# A nanobody against a bacterial DUF3592 domain-containing protein

Target sequence: MRWYRFSVSCLLIGISVAASFWFSPSGTGEYQTSPDGKFTAHASNMSRGTFIGRLQYIELRVVESVTQREVWRVEFRHEVVTVPDYGDRSKQSFVDWAQDSSSVTISVGGKRQVTIPMQ

Starting nanobody (VHH): QVQLQESGGGLVQAGGSLRLSCAASGRTFSRYLMGWFRQAPGKEREFVATISSSGSSPYYTDSVKGRFTISRDNAKNTVYLQMNSLKPDDTAVYYCAAIPMGGNGDPGKPPRWYWGQGTQVTVSS

Backbone model:
Amino acid sequence: MRWYRFSVSCLLIGISVAASFWFSPSGTGEYQTSPDGKFTAHASNMSRGTFIGRLQYIELRVVESVTQREVWRVEFRHEVVTVPDYGDRSKQSFVDWAQDSSSVTISVGGKRQVTIPMQ
Amino acid sequence: QVQLQESGGGLVQAGGSLRLSCAASGRTFSRYLMGWFRQAPGKEREFVATISSSGSSPYYTDSVKGRFTISRDNAKNTVYLQMNSLKPDDTAVYYCAAIPMGGNGDPGKPPRWYWGQGTQVTVSS
């Protein structure tokens, strides 16, 4: 009967690991590196599990390309059916850097855009 | 899968010049932002210069503006760094980098940069 206690313990560990995967954010996205190479902007369609289903949102991040230090982050929940298909190589980019690398503009659905200045 | 090989490093006196070259593998070279980075002993790797995929738009860190010139030859899959008016502070290992301008990938994961093995530049006073 000690054997079934090991089996129950393994089952509980397996449930905990599965729950960790369910609640972990995942998604698809695109990145665009600034023309000077200093920054990389990420735009992603994200989801994560909750107790009542999966939550969908857009994540925007800008990092320093070499160090990966995050300099900007914002998340938007979206209920709009039409959101950018980030990472679809058949479509033009939704992430547009200014030629002088001073700002990045990210389309977030419909006519909405976010412009992030680097200074 | 890009392989980069730097050359042209060496010992030079202050005020001298060197020309670094970086040969890249494959025909995909023209799709990359190319750059030079340097690392002095005990310091973090720092940006020196980048050049756009077309070769028309160079960018420099402030400490090298007017002294260094980056260029590229997409027919030869090669990027160059002409270093003039060298100072002892320019002493470092110089790395060539191929930087993907954009793509898809896992959120929050860094894009894969490709690096050469480095070439030593030593500027004596």
């Amino acid at each position: 009967m000690r054997w079934y206690r090991f089996s129950v313990s393994c089952l509980l560990i397996g449930i905990s690991v599965a729950a960790s995967f369910w609640f972990s954010p995942s998604g698809t996205g695109e990145y665009q590196t600034s023309p000077d190479g200093k920054f990389t902007a990420h735009a992603s369609n994200m989801s994560r599990g909750t107790f009542i289903g999966r939550l969908q949102y857009i994540e925007l991040r800008v990092v320093e390309s070499v160090t990966q230090r995050e300099v900007w982050r914002v998340e938007f929940r979206h209920e709009v059916v039409t959101v950018p298909d980030y990472g679809d190589r058949s479509k033009q980019s939704f992430v547009d850097w200014a030629q002088d690398s001073s700002s990045v503009t990210i389309s977030v659905g419909g006519k909405r855009q976010v412009t992030i200045p680097m200074q | 899968q890009v392989q980069l090989q730097e050359s042209g490093g060496g010992l030079v006196q202050a005020g001298g010049s060197l020309r670094l070259s970086c040969a890249a593998s494959g025909r995909t070279f023209s799709r990359y932002l190319m750059g030079w980075f340097r690392q002095a002993p005990g310091k973090e790797r720092e940006f020196v210069a980048t050049i756009s995929s077309s070769g028309s738009s160079p960018y420099y860190t402030d400490s090298v503006k007017g002294r260094f010139t980056i260029s590229r030859d997409n027919a030869k899959n090669t990027v160059y760094l002409q270093m003039n008016s060298l100072k002892p502070d320019d002493t470092a290992v110089y790395y060539c980098a191929a930087i993907p301008m954009g793509g898809n990938g896992d959120p929050g994961k860094p894009p894969r940069w490709y690096w050469g093995q480095g070439t030593q530049v030593t500027v004596s006073s």

The site lay on the target's strands around residues 27–33, 40–46 and 59–63, plus nearby loops. The binder's CDR3 ran along the first stretch, CDR1 and CDR2 met the target's Pro35 and Asp36, and framework Phe37 touched its Val66. Numbering is sequential along each chain, not an antibody scheme.

All structures and binding changes here were computed, not measured. Each candidate was made from, and compared with, the best design so far, called the template.

## CDR3 along the target's strands

The first edit was G105K, at a binder glycine that shared a backbone hydrogen bond with the target's Gly29. This variant probably bound worse, by the prediction. Lys105 kept that bond and added one to the target's Ser44, but the binder's Pro107 came away from Ser44 and Met46. Accommodating the long side chain may have cost more than the new bond returned.

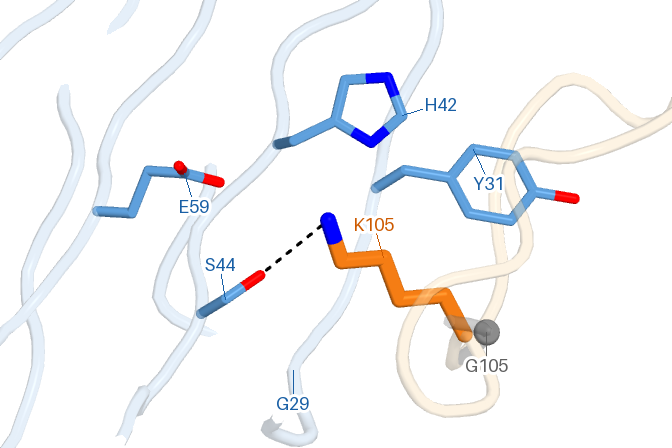
G105K near the target's Gly29, His42 and Ser44, with the old side chain gray, the new one orange and target residues blue. Here and below, any dashes link polar atoms that lie close in one sampled model; the text follows the consensus of the predictions, so the two can differ.

P111L replaced a binder proline that rested against the target's Tyr31 and Thr40. It left a weaker predicted binder, with no reliable placement on the target. Proline's compact ring restrains the backbone and sits well against aromatic rings, and leucine may have been a poor substitute on both counts.

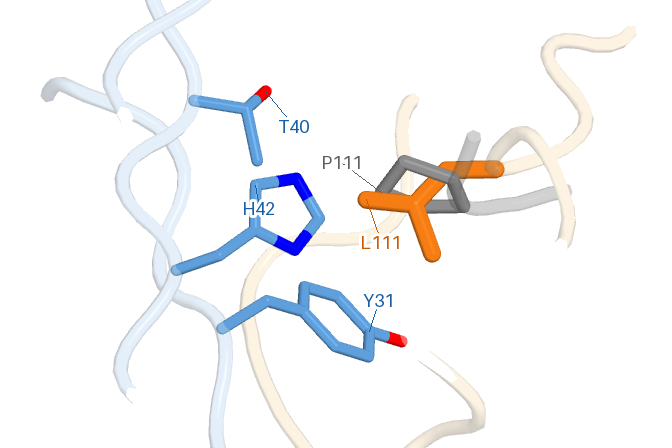
P111L beside the target's Tyr31, Thr40 and His42.

G103D altered the glycine whose backbone bonded to that of the target's Tyr31. The change seemed to hurt predicted binding badly, and the docking became uncertain. Glycine fits tight spaces and adopts backbone angles that other residues resist, either of which could have mattered. The starting design remained the template.

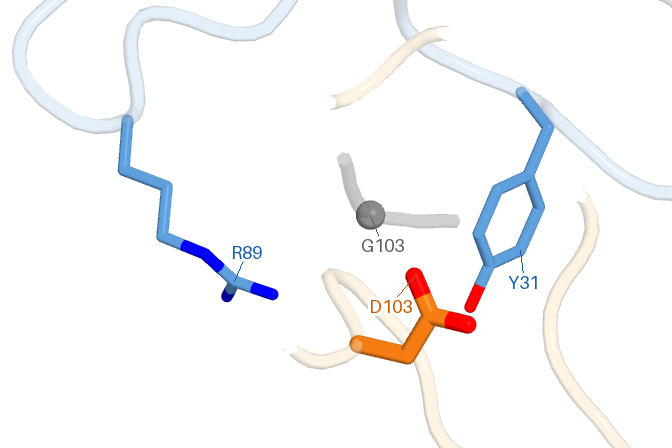
G103D laid onto the template's pose, with the target's Tyr31 and Arg89.

## The middle of CDR3

N104Y/D106P/P107T changed three binder residues together. Asn104 had only grazed the target's Gly29, Tyr31, Gly87 and Arg89, Asp106 had no stable contact, and Pro107 lay against Gly27, Ser44 and Met46. The computed verdict was a gain, and this candidate became the template.

Tyr104 packed against the target's Glu30, Tyr86, Gly87 and Arg89, while Pro106 brushed Gly27 and Thr28. Thr107 kept the proline's contacts and hydrogen-bonded to Gly27 through both backbone and side chain. A broad ring, a stiffer loop and a freed backbone NH were all plausible contributors, but none could be credited alone.

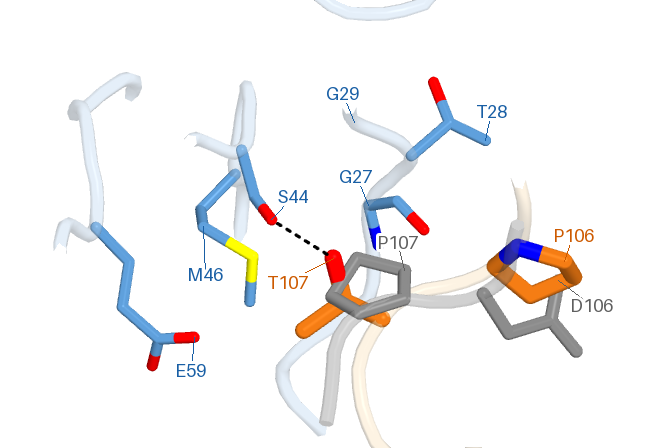
P107T and D106P near the target's Gly27, Thr28, Ser44 and Met46.

P106R replaced the new proline, which only skimmed the target's Gly27 and Thr28. When evaluated, it hurt predicted binding. Arg106 made the same faint contacts, so these did not explain the loss. Proline may have been holding the loop in shape.

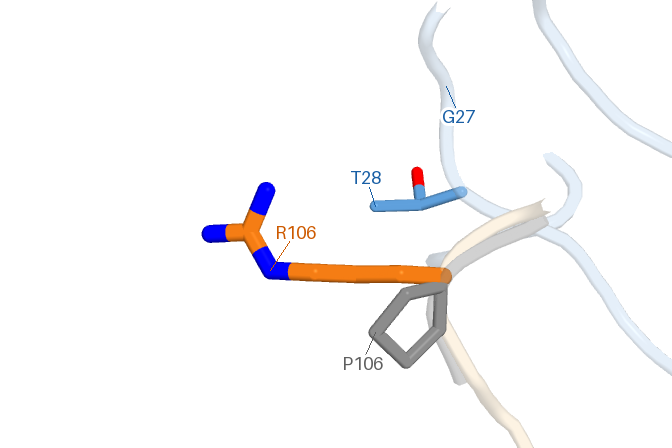
P106R beside the target's Gly27 and Thr28.

S57R/G103R/G105K combined an edit at CDR2's Ser57, which had no lasting contact, with edits at the glycines paired to the target's Tyr31 and Gly29. This variant was predicted to bind far worse, and no dependable complex emerged. Both glycine positions had already looked sensitive, but the effect of S57R could not be separated out.

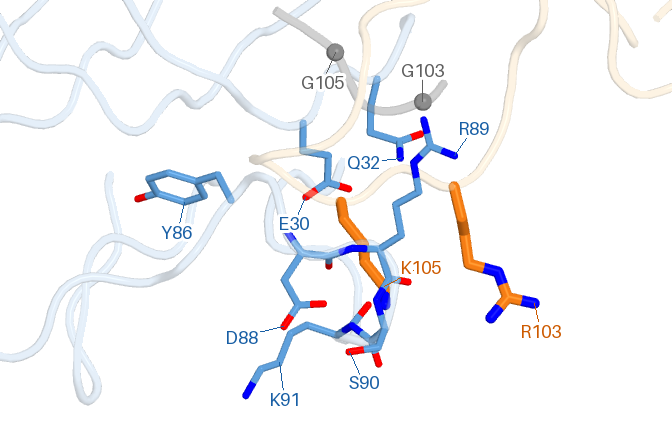
G103R and G105K laid onto the template's pose, near the target's Glu30, Asp88 and Arg89.

Y104F removed the hydroxyl from the binder ring lying against the target's Glu30, Tyr86, Gly87 and Arg89. It left about as good a binder in the prediction. Phe104 kept those contacts and also touched Asp88, suggesting that the hydroxyl was dispensable and the ring did the packing. The template kept tyrosine.

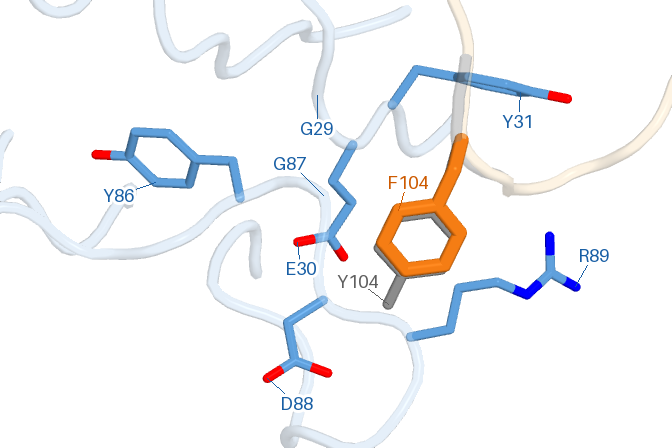
Y104F among the target's Glu30, Tyr86, Gly87, Asp88 and Arg89.

G103H returned to the glycine paired with the target's Tyr31. The change appeared to hurt predicted binding severely, leaving no trustworthy pose. Since largely neutral histidine fared like acidic aspartate, the likely problem was having a side chain there, more than its charge.

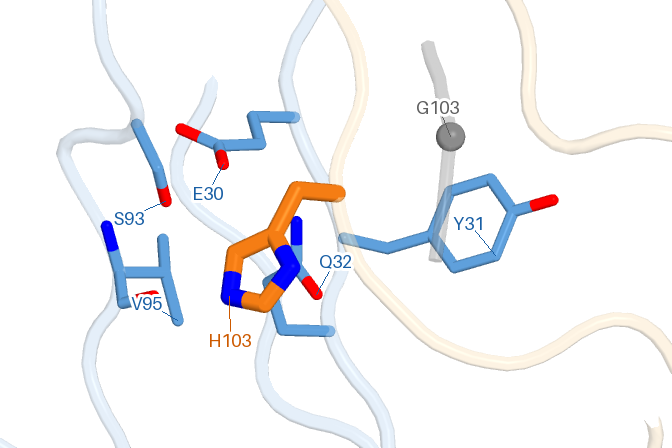
G103H laid onto the template's pose, near the target's Glu30, Tyr31 and Gln32.

G103Y/Y104D/P111Y replaced that same glycine, the ring packed toward the target's Tyr86 and Arg89, and the proline resting on its Tyr31. The modelled result was a large loss, again without a credible placement. Replacing Gly103 might have been enough, so this said little about the other two edits.

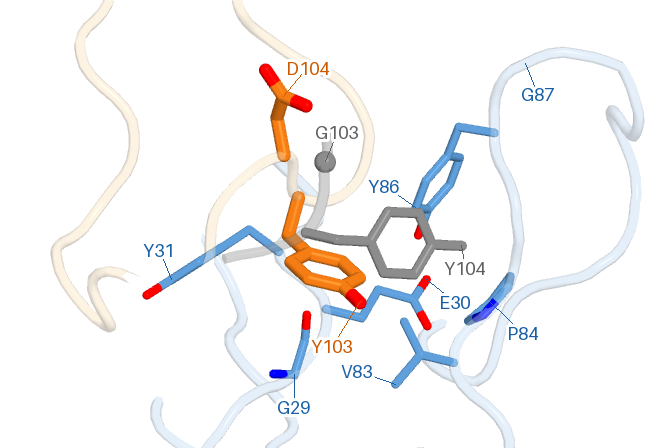
G103Y and Y104D near the target's Glu30, Tyr31, Tyr86 and Gly87.

## CDR3 around the target's Gly27 and Met46

T107S trimmed a methyl from the binder threonine that bonded to the target's Gly27 and packed against Gly27, Ser44 and Met46. This helped predicted binding, and the candidate became the template.

Ser107 retained the backbone bond to Gly27 and the Met46 contact, lost the other interactions, and gained a bond from its backbone to the target's Arg61. The binder's Gly105 also bonded to the target's His42, and its Pro110 reached Val63. The smaller, unbranched side chain perhaps let the loop settle more comfortably.

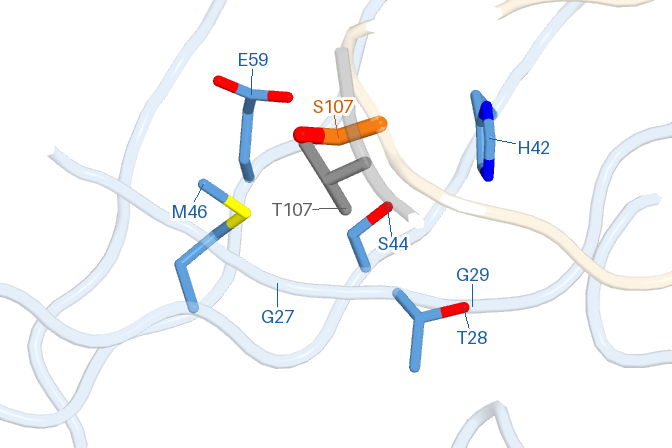
T107S near the target's Gly27, His42, Ser44 and Met46.

S107Y put a ring in place of that serine, with its links to the target's Gly27, Met46 and Arg61. The variant probably bound worse, according to the model. Tyr107 kept the Gly27 bond and packed against Gly27, Met46 and Glu59, but the Arg61 bond disappeared, as did the binder's Pro110 contact with Val63. The extra bulk likely nudged the loop out of place.

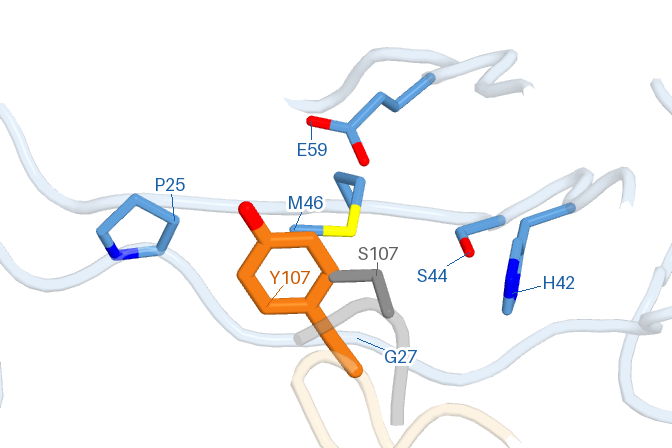
S107Y beside the target's Gly27, Met46 and Glu59.

S107P restored the original proline in place of the serine bonded to the target's Gly27 and Arg61. It left the design a weaker predicted binder. Pro107 touched Gly27, Thr28, Ser44 and Met46 but made neither bond. Farther away, the binder's Thr50 lost its hold on Pro35 and Asp36 and its Ile99 left Thr33, although Leu33 gained a contact with Gly37. Proline has no backbone NH to donate, which probably compromised the pairing with Gly27.

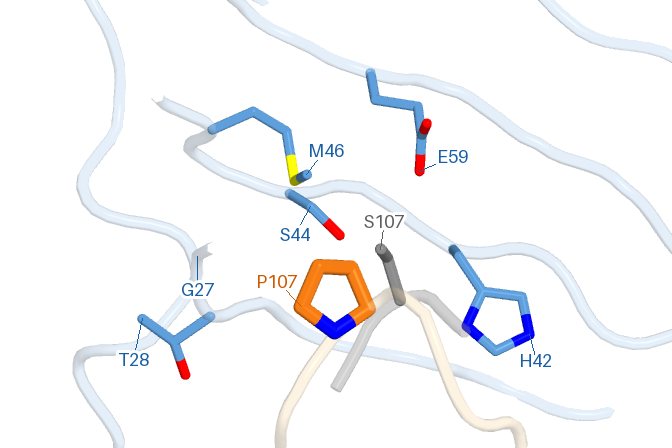
S107P near the target's Gly27, Thr28, Ser44 and Met46.

## CDR3 facing the target's Tyr31 to Thr33

G103R, this time alone, replaced the glycine bonded to the target's Tyr31. It seemed to hurt greatly in the prediction, and the binder could not be placed with confidence. Acidic, aromatic and basic replacements had now each behaved alike, pointing to a need for glycine itself.

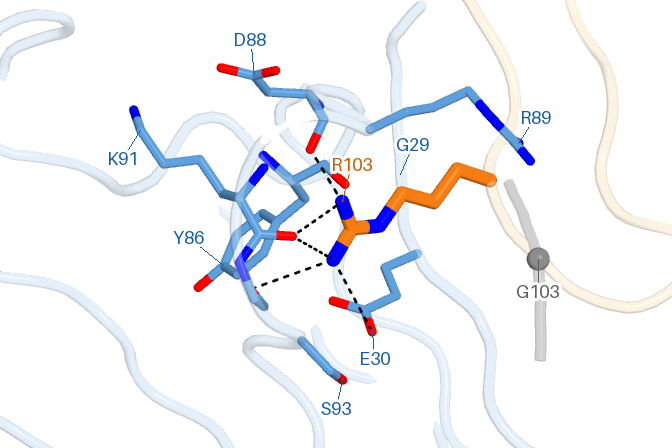
G103R near the target's Glu30, Tyr86, Asp88 and Arg89.

G102I/S107Y/P111S changed a glycine that grazed the target's Tyr31 and Gln32, the serine linked to Gly27, Met46 and Arg61, and the proline that packed against Tyr31 and Thr40 and bonded to Gln68. The predicted verdict was a heavy loss.

Ile102 packed against Gln32, Tyr107 again reached Glu59 without bonding to Arg61, and Ser111 kept only Tyr31. The binder's Gly105–His42 and Pro110–Val63 contacts with the target also went. S107Y alone had cost less, so one or both of the other edits probably added to the damage.

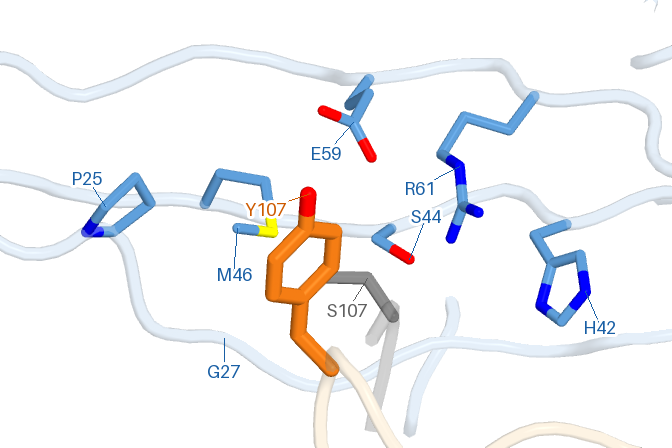
S107Y from the combined candidate, with the target's Gly27, Met46, Glu59 and Arg61.

M101A shortened a binder residue that held the target's Thr33 through a backbone-to-backbone bond. On evaluation it helped predicted binding, and it was carried into the template. Ala101 made the same bond, so the contacts offered no explanation. Possibly it helped to shed a flexible side chain that had no steady partner.

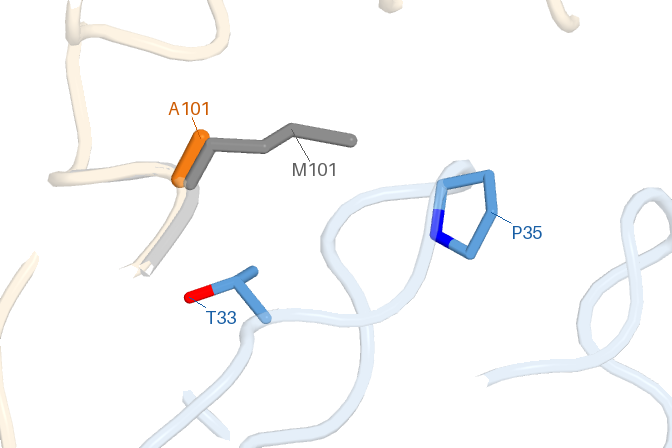
M101A near the target's Thr33 and Pro35.

G102W placed a large ring at the glycine that lightly touched the target's Tyr31 and Gln32. The variant was expected to bind worse. Trp102 still only brushed those residues, and although the binder's Trp113 gained a bond to the target's Ser65, its Tyr104 lost contact with Gly87. The bulk may have disturbed the loop without finding a surface to cover.

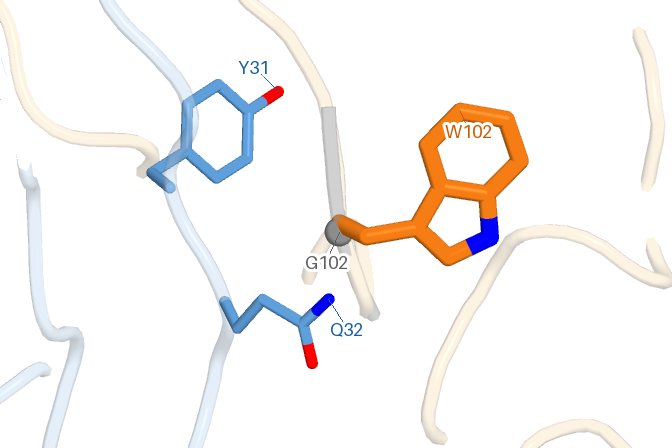
G102W beside the target's Tyr31 and Gln32.

## The whole interface

The best design carried M101A/N104Y/D106P/P107S relative to the start. It was predicted to bind far better, with a confidently modelled interface.

Final sequence: QVQLQESGGGLVQAGGSLRLSCAASGRTFSRYLMGWFRQAPGKEREFVATISSSGSSPYYTDSVKGRFTISRDNAKNTVYLQMNSLKPDDTAVYYCAAIPAGGYGPSGKPPRWYWGQGTQVTVSS

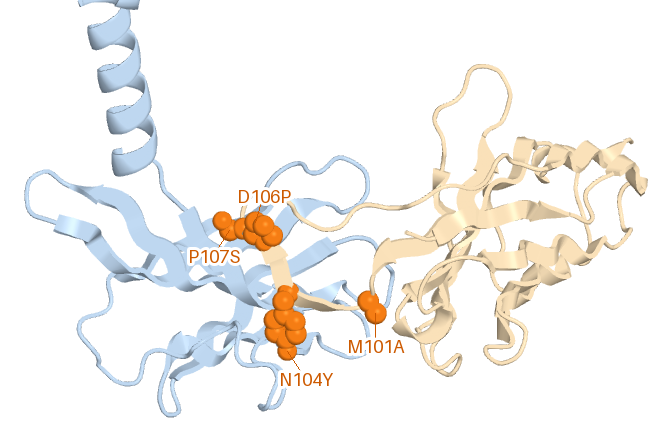
The final complex, with the target pale blue, the binder pale orange and side chains that differ from the start as orange spheres.

The predictions favored a CDR3 that paired backbone to backbone with the target, with binder positions 101, 103, 105 and 107 meeting Thr33, Tyr31, Gly29 and Gly27. Small residues suited all four: alanine at 101, glycine at 105, serine at 107 and, above all, glycine at 103. Between them, the model preferred glycine at 102 and proline at 106, and accepted tyrosine or phenylalanine at 104, against the target's Glu30, Tyr86 and Arg89.

The binder's Pro111 was best left against the target's Tyr31 and Thr40. Binder residues Leu33, Phe37, Thr50, Tyr59, Ile99, Pro100, Pro110 and Trp113 completed the interface, though no candidate tested them. The predictions argued against any replacement of Gly103, proline at 107, and long or bulky side chains at 102, 105, 106 or 107, even when these picked up a new contact.